Researcher: The target is peptidyl-prolyl cis-trans isomerase C, possibly one domain of it.

Target sequence: MALASARHILVSSEESCLDIKQQIEAGTDFADLAKKHSSCPSGAQGGALGEFGPGMMVPEFDAVVFSADVGSVQGPVKTQFGYHLLEVTSRQD

Starting antibody, heavy and light variable domains, each numbered sequentially along its own chain: VH: EVQLVESGGGLIQPGGSLRLSCAASGFTVSKSLMSWVRQAPGKGLEWVSVIDPFGLIAYADSVKGRFTISRDNSKNTLYLQMSSLRAEDTAVYYCARSTRYRLAYWGQGTMVTVSS VL: DIQMTQSPFTLSASVGDRVTITCRASQSISNFLNWYQQKPGKAPKLLIYATDKLESGVPSRFSGSESGTDFTLTISSLQPEDFATYYCQQQLHGPYTFGQGTKVEIK

The predicted pose of the binder on its target:
């Protein structure tokens, strides 16, 4: 049974999401950008989502969380909530 | 064993308010992706709102600003607070639980009629 | 938003007929396509998920397939209990939209 932890940043537009991703790639702290920009309550904790298993999230998240490398920032991921940047912070097989 | 039971529907005048409830058993509402889906008489299914385990919420454009989804974890119950109701909101409202990317569990629905 | 277009809106058939219902997505949705059955006065019931996987307890006469963005529900030999309305739904990109429905009626 696989378990994973992740963090994310939720914004309303793809353009904003890409801009934030470029800032992360340029060295700006993910957690600081989550606190500044994310419209999800998790933004106050740097975007942390806690631990979860497959099928507990929306399908767009599971496709990323259970296949991407730990520490790799993924996105934009479009969901019914908006546009997300996602990073897997841990994963157990 | 999984059950979803909607209640709170009824006849209301335009501009009025209603709160729908969905009592759940056999699973934990706060750990599930929960949706409201409605169906106007003689029409197809229309997604209305969703709340996920992380507290993320989304609404269909047709109800944004008028409807509020919420849950009470101590009662294992999902809610839909509807306000500023319009005739086009007339529908059967279903509560549904997602399991592995599909709406596998549905309640029986509760009818909301908005009429002068 | 992704639009799901079902055809036909209404289909008349006899018991024993092979029935085919088509659903077209306005853009690629991979295999994230579900089919639901709804009888009058009842809630929808999940039949097929992930394009071609049968939900537990669903008879094997139901099957699903895809070609690009066209998805097909097939009932190989229609039974009296299969007269109902069928809906497709995409679940790749939010909002997770439904098709308009196909009513299967007795000929």
């Amino acid at each position: 049974m696989a378990l994973a932890s992740a963090r994310h940043i939720l914004v309303s537009s793809e353009e904003s999401c890409l801009d934030i991703k470029q800032q992360i790639e340029a060295g700006t702290d993910f957690a600081d950008l989550a606190k500044k920009h994310s419209s999800c309550p998790s933004g106050a904790q740097g975007g942390a989502l806690g631990e979860f298993g497959p099928g507990m999230m929306v399908p767009e998240f599971d496709a990323v969380v259970f296949s991407a490398d730990v520490g790799s920032v993924q996105g934009p991921v479009k969901t019914q909530f908006g546009y997300h940047l996602l990073e897997v912070t841990s994963r157990q097989d | 064993e999984v059950q979803l039971v909607e209640s709170g529907g009824g006849l209301i005048q335009p501009g009025g308010s209603l709160r729908l409830s969905c009592a759940a058993s056999g699973f934990t509402v706060s750990k599930s992706l929960m949706s409201w889906v409605r169906q106007a008489p003689g029409k197809g299914l229309e997604w209305v709102s969703v709340i996920d385990p992380f507290g993320l919420i989304a609404y269909a454009d047709s109800v944004k600003g008028r409807f509020t989804i919420s849950r009470d974890n101590s009662k294992n119950t999902l809610y839909l607070q509807m306000s500023s109701l319009r005739a086009e909101d007339t529908a059967v409202y279903y509560c549904a639980r997602s399991t592995r990317y599909r709406l596998a569990y549905w309640g029986q629905g509760t009818m909301v009629t908005v009429s002068s | 938003d992704i639009q799901m277009t079902q055809s036909p809106f209404t289909l008349s058939a006899s018991v024993g007929d092979r029935v085919t219902i088509t659903c077209r997505a306005s853009q690629s949705i991979s295999n994230f396509l579900n089919w639901y059955q709804q009888k009058p006065g009842k809630a929808p019931k999940l039949l097929i998920y992930a394009t071609d996987k049968l939900e537990s307890g669903v008879p094997s006469r139901f099957s699903g397939s895809e070609s690009g963005t066209d998805f097909t529900l097939t009932i190989s030999s229609l039974q009296p209990e299969d007269f109902a309305t069928y809906y497709c739904q995409q679940q790749l990109h939010g909002p997770y939209t439904f098709g308009q429905g196909t009513k299967v009626e007795i000929k």

Every structure and binding effect here is computed, by scoring interfaces that a model generated, and none is measured. The first candidate pairs heavy Phe54 to Ala, in the second heavy-chain CDR loop (CDR-H2), with light Leu92 to Tyr, in the third light-chain CDR loop (CDR-L3). Does the pair raise, lower or preserve binding?

Modeller: It lowers it, by prediction, so the starting antibody remains the working design. One swap strips a large aromatic ring down to a methyl group; the other replaces a greasy chain with a ring carrying a hydroxyl. Neither the start nor this candidate has a pose the model trusts, so no contact can explain the result.

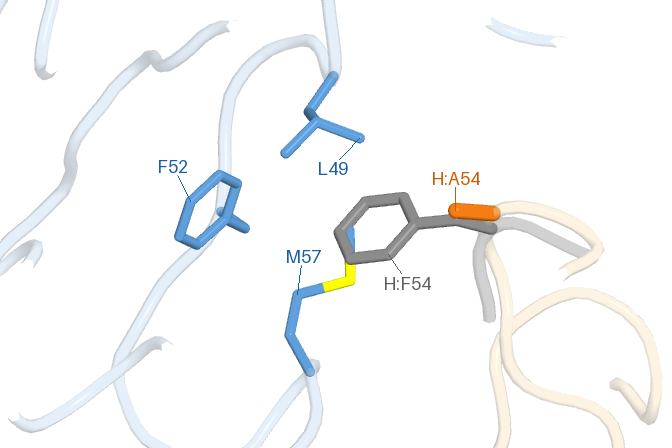
Heavy Phe54 to Ala with target Leu49, Phe52 and Met57; the old side chain is gray, the new one orange and the target's residues blue. Only one of the repeated predictions is pictured each time, with dashes for its possible hydrogen bonds; the discussion ignores those that don't recur across predictions.

Researcher: Next, two swaps in CDR-H2: heavy Val50 to Ile and heavy Ala58 to His. Should this be considered a gain-of-binding candidate?

Modeller: No, it is predicted to lose binding, and the working design is unchanged. Ile adds a little greasy bulk at 50, while His puts a polar ring where Ala has only a methyl. The placement is still unreliable on both sides of the comparison, so the cause stays open.

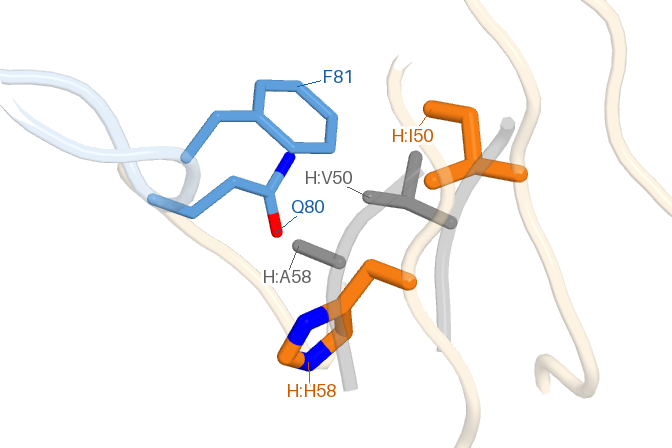
Heavy Ala58 to His and heavy Val50 to Ile, with target Gln80 and Phe81.

Researcher: Now heavy Asp52 to Glu in CDR-H2, with heavy Tyr101 to Arg in the third heavy-chain CDR loop (CDR-H3). Stronger binder, weaker binder or no change?

Modeller: Weaker binder, according to the predictions; the start is kept. Glu holds on to Asp's negative charge and only lengthens the chain. Arg trades an aromatic ring for a long, positively charged chain. With no dependable contacts before or after, neither change can be singled out.

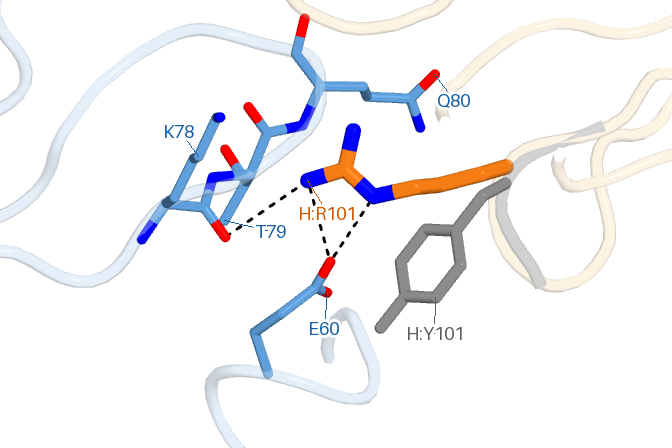
Heavy Tyr101 to Arg, the old binder laid onto the new pose, with target Glu60, Lys78, Thr79 and Gln80.

Researcher: Two CDR-L3 swaps come next: light Leu92 to Ala and light Pro95 to Asp. Where does this candidate stand relative to the working design?

Modeller: Behind it, in the predicted ranking, so nothing is carried forward. Ala shortens the greasy side chain at 92. Asp replaces a rigid proline with a flexible, negatively charged residue, which may alter the loop's shape. That is only a possibility, since the model gives no firm interface to check it against.

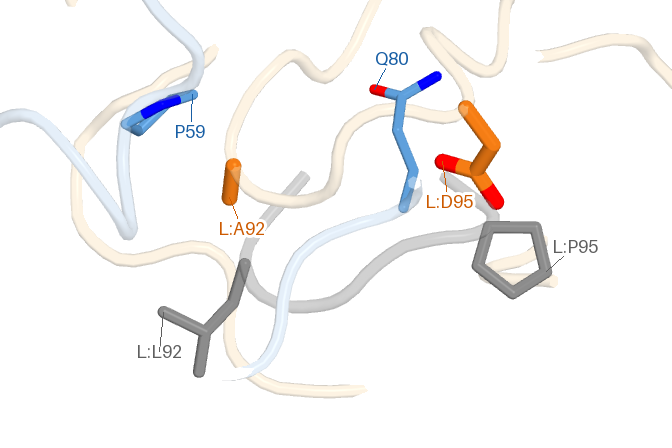
Light Leu92 to Ala and light Pro95 to Asp, with target Pro59 and Gln80.

Researcher: If the antibody carried heavy Val50 to Ala and light Leu92 to Arg, would its binding get stronger?

Modeller: No, it is expected to weaken instead, and the working design is still the start. Val50 loses bulk, and Leu92 gives way to a long, positively charged chain. Once more there is no trustworthy pose in either version, so the contacts are silent on why.

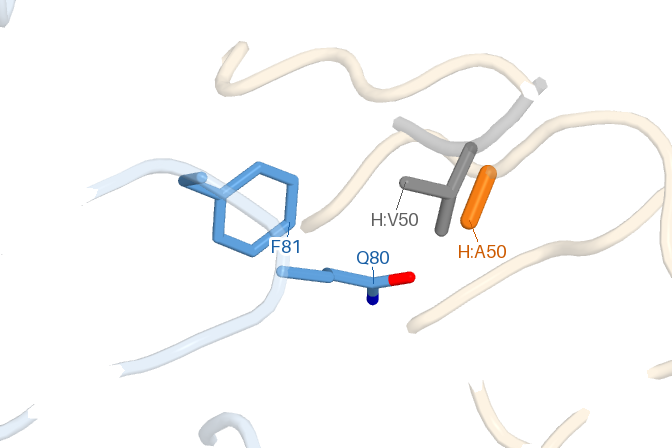
Heavy Val50 to Ala, with target Gln80 and Phe81.

Researcher: Heavy Asp52 to Ser, in CDR-H2, and light Leu92 to Gln, in CDR-L3: in which direction does this pair push binding?

Modeller: Upward, and by a large predicted margin. This candidate becomes the working design, and the model now settles on an interface. Heavy Ser52 rests against the target's Met57 and Phe81, while light Gln92 only grazes the target's Glu60. A plausible reason is that a negative charge suits those two greasy residues poorly and a small, neutral Ser is easier to accommodate. The swaps arrive together, though, so Gln92 may share the credit.

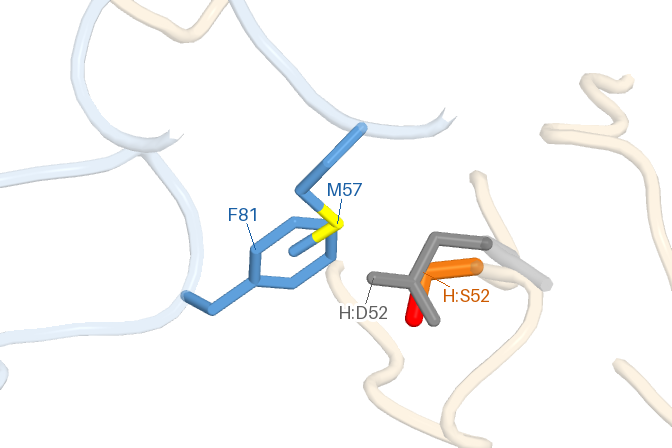
Heavy Asp52 to Ser, with target Met57 and Phe81.

Researcher: From that new working design, take heavy Ile57 to Leu in CDR-H2 and heavy Tyr101 to Val in CDR-H3. Does the pair raise, lower or preserve binding?

Modeller: It lowers it sharply, by prediction; the Ser52 and Gln92 design stays. Before the swaps, heavy Tyr101 hydrogen-bonds to the target's Asp62 and to the backbone of its Gly55, and lies against Gly55, Val58, Pro59 and Asp62. Heavy Ile57 has only a slight touch on the target's Phe81. With both swaps the confident interface disappears. Val's side chain cannot form hydrogen bonds, which is the likelier source of trouble, though the pair doesn't prove it.

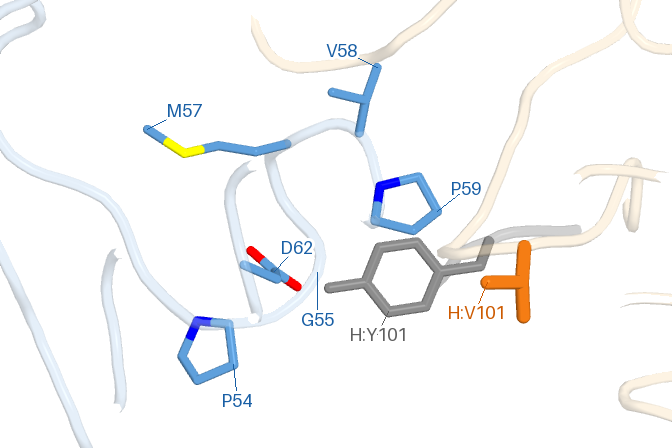
Heavy Tyr101 to Val, with target Pro54, Gly55, Met57, Val58, Pro59 and Asp62.

Researcher: Would heavy Phe54 to Val together with heavy Ala58 to Tyr, both in CDR-H2, count as a gain-of-binding candidate?

Modeller: No, it loses binding, with a large predicted drop, and is not carried forward. In the working design, heavy Phe54 sits among the target's Leu49, Phe52, Met57 and Phe61, and heavy Ala58 lies against its Gln80 and Phe81. Neither set of contacts survives with confidence. Val is probably too small to replace the Phe ring, and Tyr may be too bulky for Ala's place; the pair can't separate those two ideas.

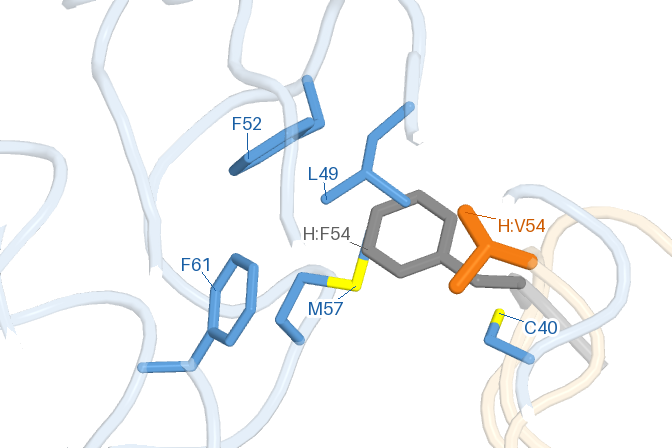
Heavy Phe54 to Val, with target Cys40, Leu49, Phe52, Met57 and Phe61.

Researcher: Heavy Tyr101 to Val returns, this time with light Gly94 to Glu in CDR-L3. Which bin: stronger binder, weaker binder or no change?

Modeller: Weaker binder, and far weaker in the predictions, so the working design holds. Val again gives up Tyr101's hydrogen bonds to the target's Asp62 and Gly55 backbone. Light Gly94 starts with a hydrogen bond from its own backbone to the target's Glu60, and Glu brings a negative charge towards that negative residue, so repulsion is a reasonable suspicion. Tyr101 to Val now appears in two steep losses, but always with a partner.

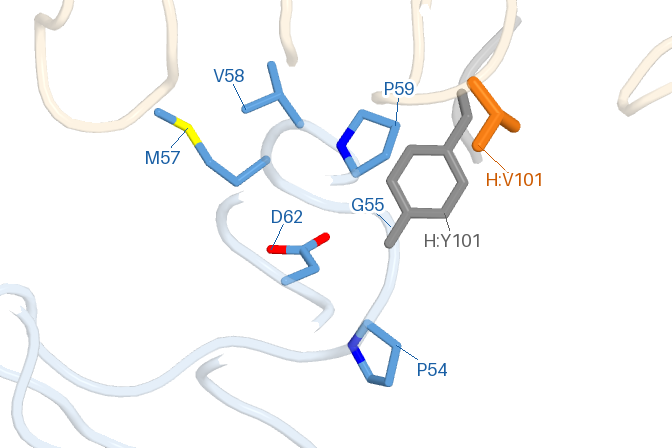
Heavy Tyr101 to Val, the variant laid onto the earlier design's pose, with target Pro54, Gly55, Met57, Val58, Pro59 and Asp62.

Researcher: Heavy Pro53 to Lys joins heavy Ile57 to Leu, both in CDR-H2. Where does that candidate stand relative to the working design?

Modeller: Far behind it, as predicted, and the working design is retained. What puzzles here is how little is at stake on paper: heavy Pro53 merely brushes the target's Met56, and heavy Ile57 its Phe81. The confident pose is lost all the same. Lys does bring a positive charge towards a greasy Met, but such light contacts don't explain so large a fall.

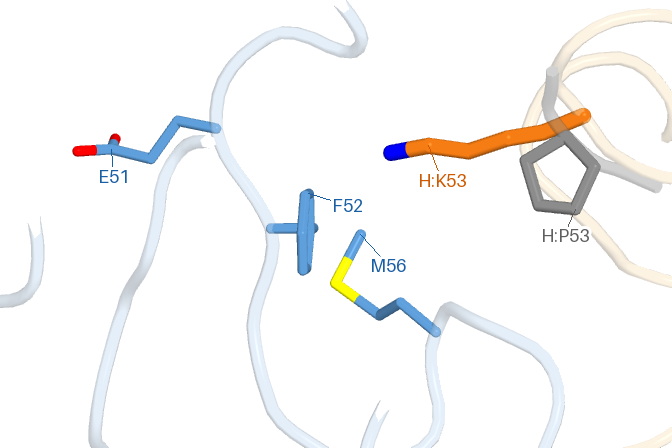
Heavy Pro53 to Lys, with target Glu51, Phe52 and Met56.

Researcher: If the antibody carried heavy Ser52 to Tyr and heavy Ala58 to Phe, would its binding get stronger?

Modeller: No, it is predicted to weaken, plainly but less drastically than the last few, and the Ser52 design stays in place. This time the interface remains readable. Heavy Tyr52 keeps Ser's neighbours, Met57 and Phe81 on the target, and adds Val58. Heavy Phe58 keeps the target's Gln80 but loses Phe81. Elsewhere, heavy Phe54 gives up the target's Phe52 for its Cys40, while heavy Leu33 loses Met57 and heavy Val50 loses Phe81. Two large rings may be crowding the loop, so contact gained at 52 is paid for nearby.

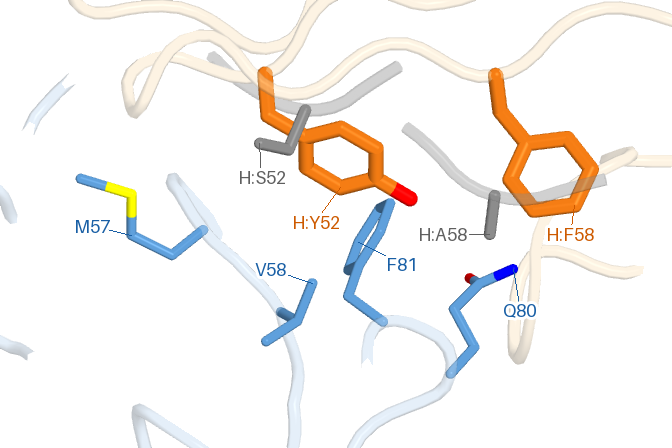
Heavy Ser52 to Tyr and heavy Ala58 to Phe, with target Met57, Val58, Gln80 and Phe81.

Researcher: In which direction do heavy Ser52 to Asp and heavy Leu56 to Val, again in CDR-H2, push binding?

Modeller: Downward, with a large predicted loss, so neither is kept. Heavy Ser52 had been resting on the target's Met57 and Phe81, and heavy Leu56 reaches its His8, Leu10, Cys40, Met57 and Phe81. The candidate has no reliable pose. Asp restores the charge beside greasy residues, and Val is shorter than Leu; either could hurt, and the pair leaves their shares unknown.

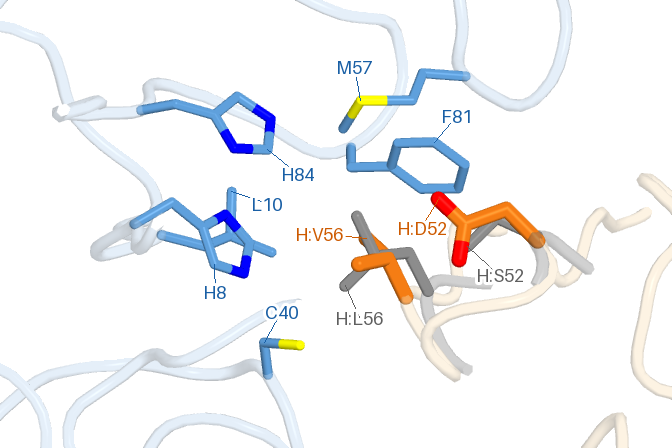
Heavy Leu56 to Val and heavy Ser52 to Asp, with target His8, Leu10, Cys40, Met57, Phe81 and His84.

Researcher: Heavy Phe54 to Ala is back, now alongside light Gly94 to Tyr. Does this raise, lower or preserve binding?

Modeller: It lowers it, again by a wide predicted margin, and the working design doesn't move. Heavy Phe54 has the target's Leu49, Phe52, Met57 and Phe61 around it, and Ala leaves very little side chain to cover them. Light Gly94's backbone hydrogen bond to the target's Glu60 also drops out of confident view when Tyr is there. The missing aromatic bulk at 54 is a likely factor, not an isolated one.

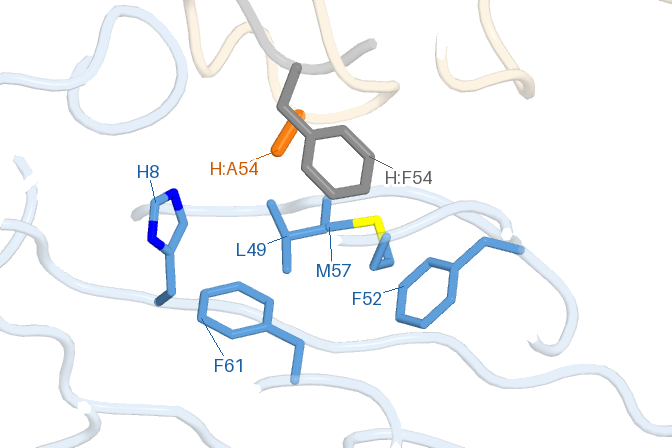
Heavy Phe54 to Ala, with target His8, Leu49, Phe52, Met57 and Phe61.

Researcher: Should heavy Val50 to Leu with heavy Tyr101 to Leu be considered a gain-of-binding candidate?

Modeller: No, it loses binding heavily in the predictions, and the working design continues. Heavy Val50 touches the target's Phe81, and Leu there is only slightly larger. At 101, Leu offers more greasy bulk than Val did, yet it still can't make Tyr's side-chain hydrogen bonds to the target's Asp62 and Gly55 backbone. That fits the earlier losses at 101, although this swap also has a partner.

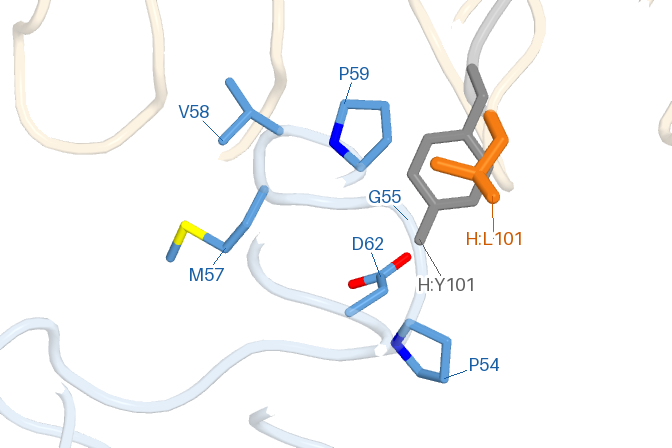
Heavy Tyr101 to Leu, with target Pro54, Gly55, Met57, Val58, Pro59 and Asp62.

Researcher: Heavy Leu33 to Gln, in the first heavy-chain CDR loop (CDR-H1), pairs with heavy Ser52 to Leu in CDR-H2. Stronger binder, weaker binder or no change?

Modeller: Stronger binder, with a large predicted gain, and both swaps enter the working design. Heavy Leu33 had leaned on the target's Met57; Gln33 instead hydrogen-bonds to that residue's backbone. Heavy Leu52 keeps the same neighbours as Ser, Met57 and Phe81, but offers them a larger, greasier surface, which probably suits them. Heavy Arg100 also gains the target's Pro54, and light His93 its Glu60. There are costs: heavy Val50 loses Phe81, Leu56 loses His8 and Tyr101 loses Val58. How much each swap contributes isn't separable.

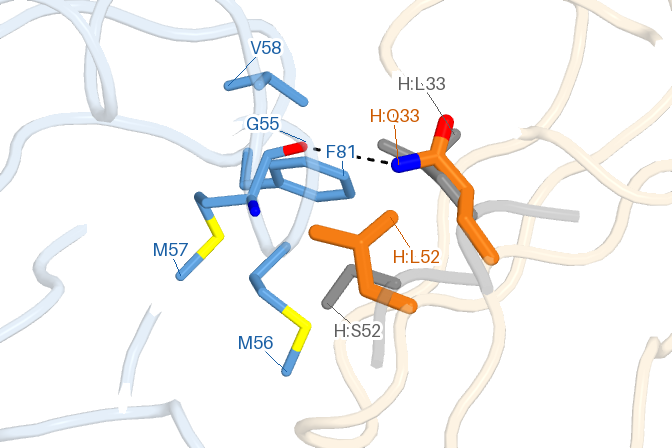
Heavy Ser52 to Leu and heavy Leu33 to Gln, with target Gly55, Met56, Met57, Val58 and Phe81.

Researcher: On that design, try heavy Leu56 to Met in CDR-H2 and light Gly94 to Asn in CDR-L3. Where does the candidate stand relative to the working design?

Modeller: Well behind it, by prediction, so the Gln33 and Leu52 design is kept. Heavy Met56 still meets the target's Leu10, Met57 and Phe81, and picks up His8 while losing Cys40. Light Asn94 presses more fully on the target's Gln80, which Gly94 hardly reaches. Meanwhile heavy Ala58 loses Gln80 and heavy Arg100 loses Pro54. Those exchanges look too even to account for so large a drop.

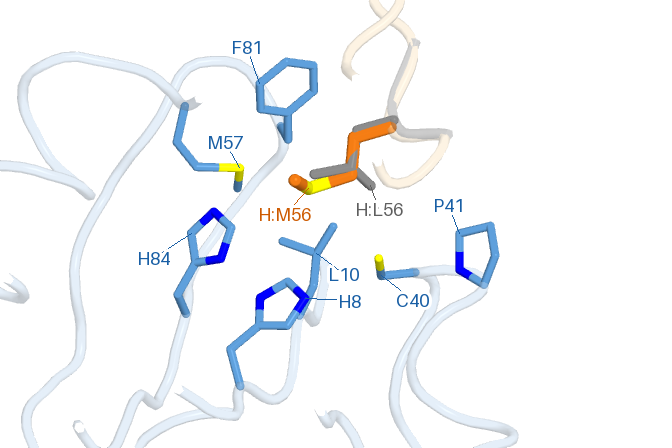
Heavy Leu56 to Met, with target His8, Leu10, Cys40, Pro41, Met57, Phe81 and His84.

Researcher: Which design is the overall best, then?

Modeller: The one carrying heavy Leu33 to Gln, heavy Asp52 to Leu (by way of Ser) and light Leu92 to Gln. It is predicted to be far better than the start, with a confident modelled interface.

Final antibody, heavy and light variable domains: VH: EVQLVESGGGLIQPGGSLRLSCAASGFTVSKSQMSWVRQAPGKGLEWVSVILPFGLIAYADSVKGRFTISRDNSKNTLYLQMSSLRAEDTAVYYCARSTRYRLAYWGQGTMVTVSS VL: DIQMTQSPFTLSASVGDRVTITCRASQSISNFLNWYQQKPGKAPKLLIYATDKLESGVPSRFSGSESGTDFTLTISSLQPEDFATYYCQQQQHGPYTFGQGTKVEIK

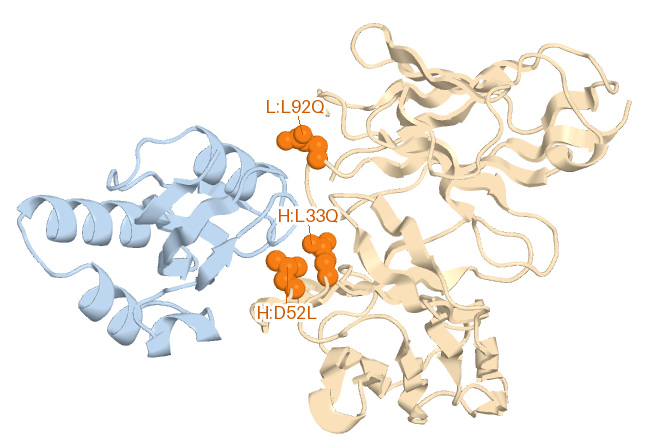
The whole final complex, with the target pale blue, the binder pale orange and the side chains that differ from the start as orange spheres.

Researcher: So what does this target want from a binder?

Modeller: Mostly a greasy CDR-H2 surface, framed by a few polar contacts. The predictions favor a neutral residue at heavy 52, facing the target's Met57 and Phe81. Leu is in the best design, Ser is in the earlier improvement, and every candidate with Asp or Glu there does poorly. Tyr also falls short, so more size isn't automatically better.

Keep heavy Phe54 for the target's Leu49, Phe52, Met56 and Met57; Ala and Val appear only in losing pairs. Keep heavy Leu56 for Leu10, Cys40, Met57 and Phe81, since Val and even Met sit in steep losses. At heavy 58, small Ala touches Gln80 and Phe81, and His, Tyr and Phe all come with losses.

For polar contacts, heavy Tyr101 matters most on this evidence: it hydrogen-bonds to the target's Asp62 and Gly55 backbone, and no candidate with Arg, Val or Leu there does well. Heavy Gln33 adds a hydrogen bond to Met57's backbone. On the light chain, His93 hydrogen-bonds to the target's Glu60 and Phe32 lies against its Pro59, but neither is ever swapped, so their importance is untested.

Avoid negative charge at heavy 52, and be wary of adding any side chain at light Gly94, where Glu, Tyr and Asn all accompany large losses. Hold all this with some caution: every candidate changes two residues at once, so these are patterns across pairs, not proof for any single swap.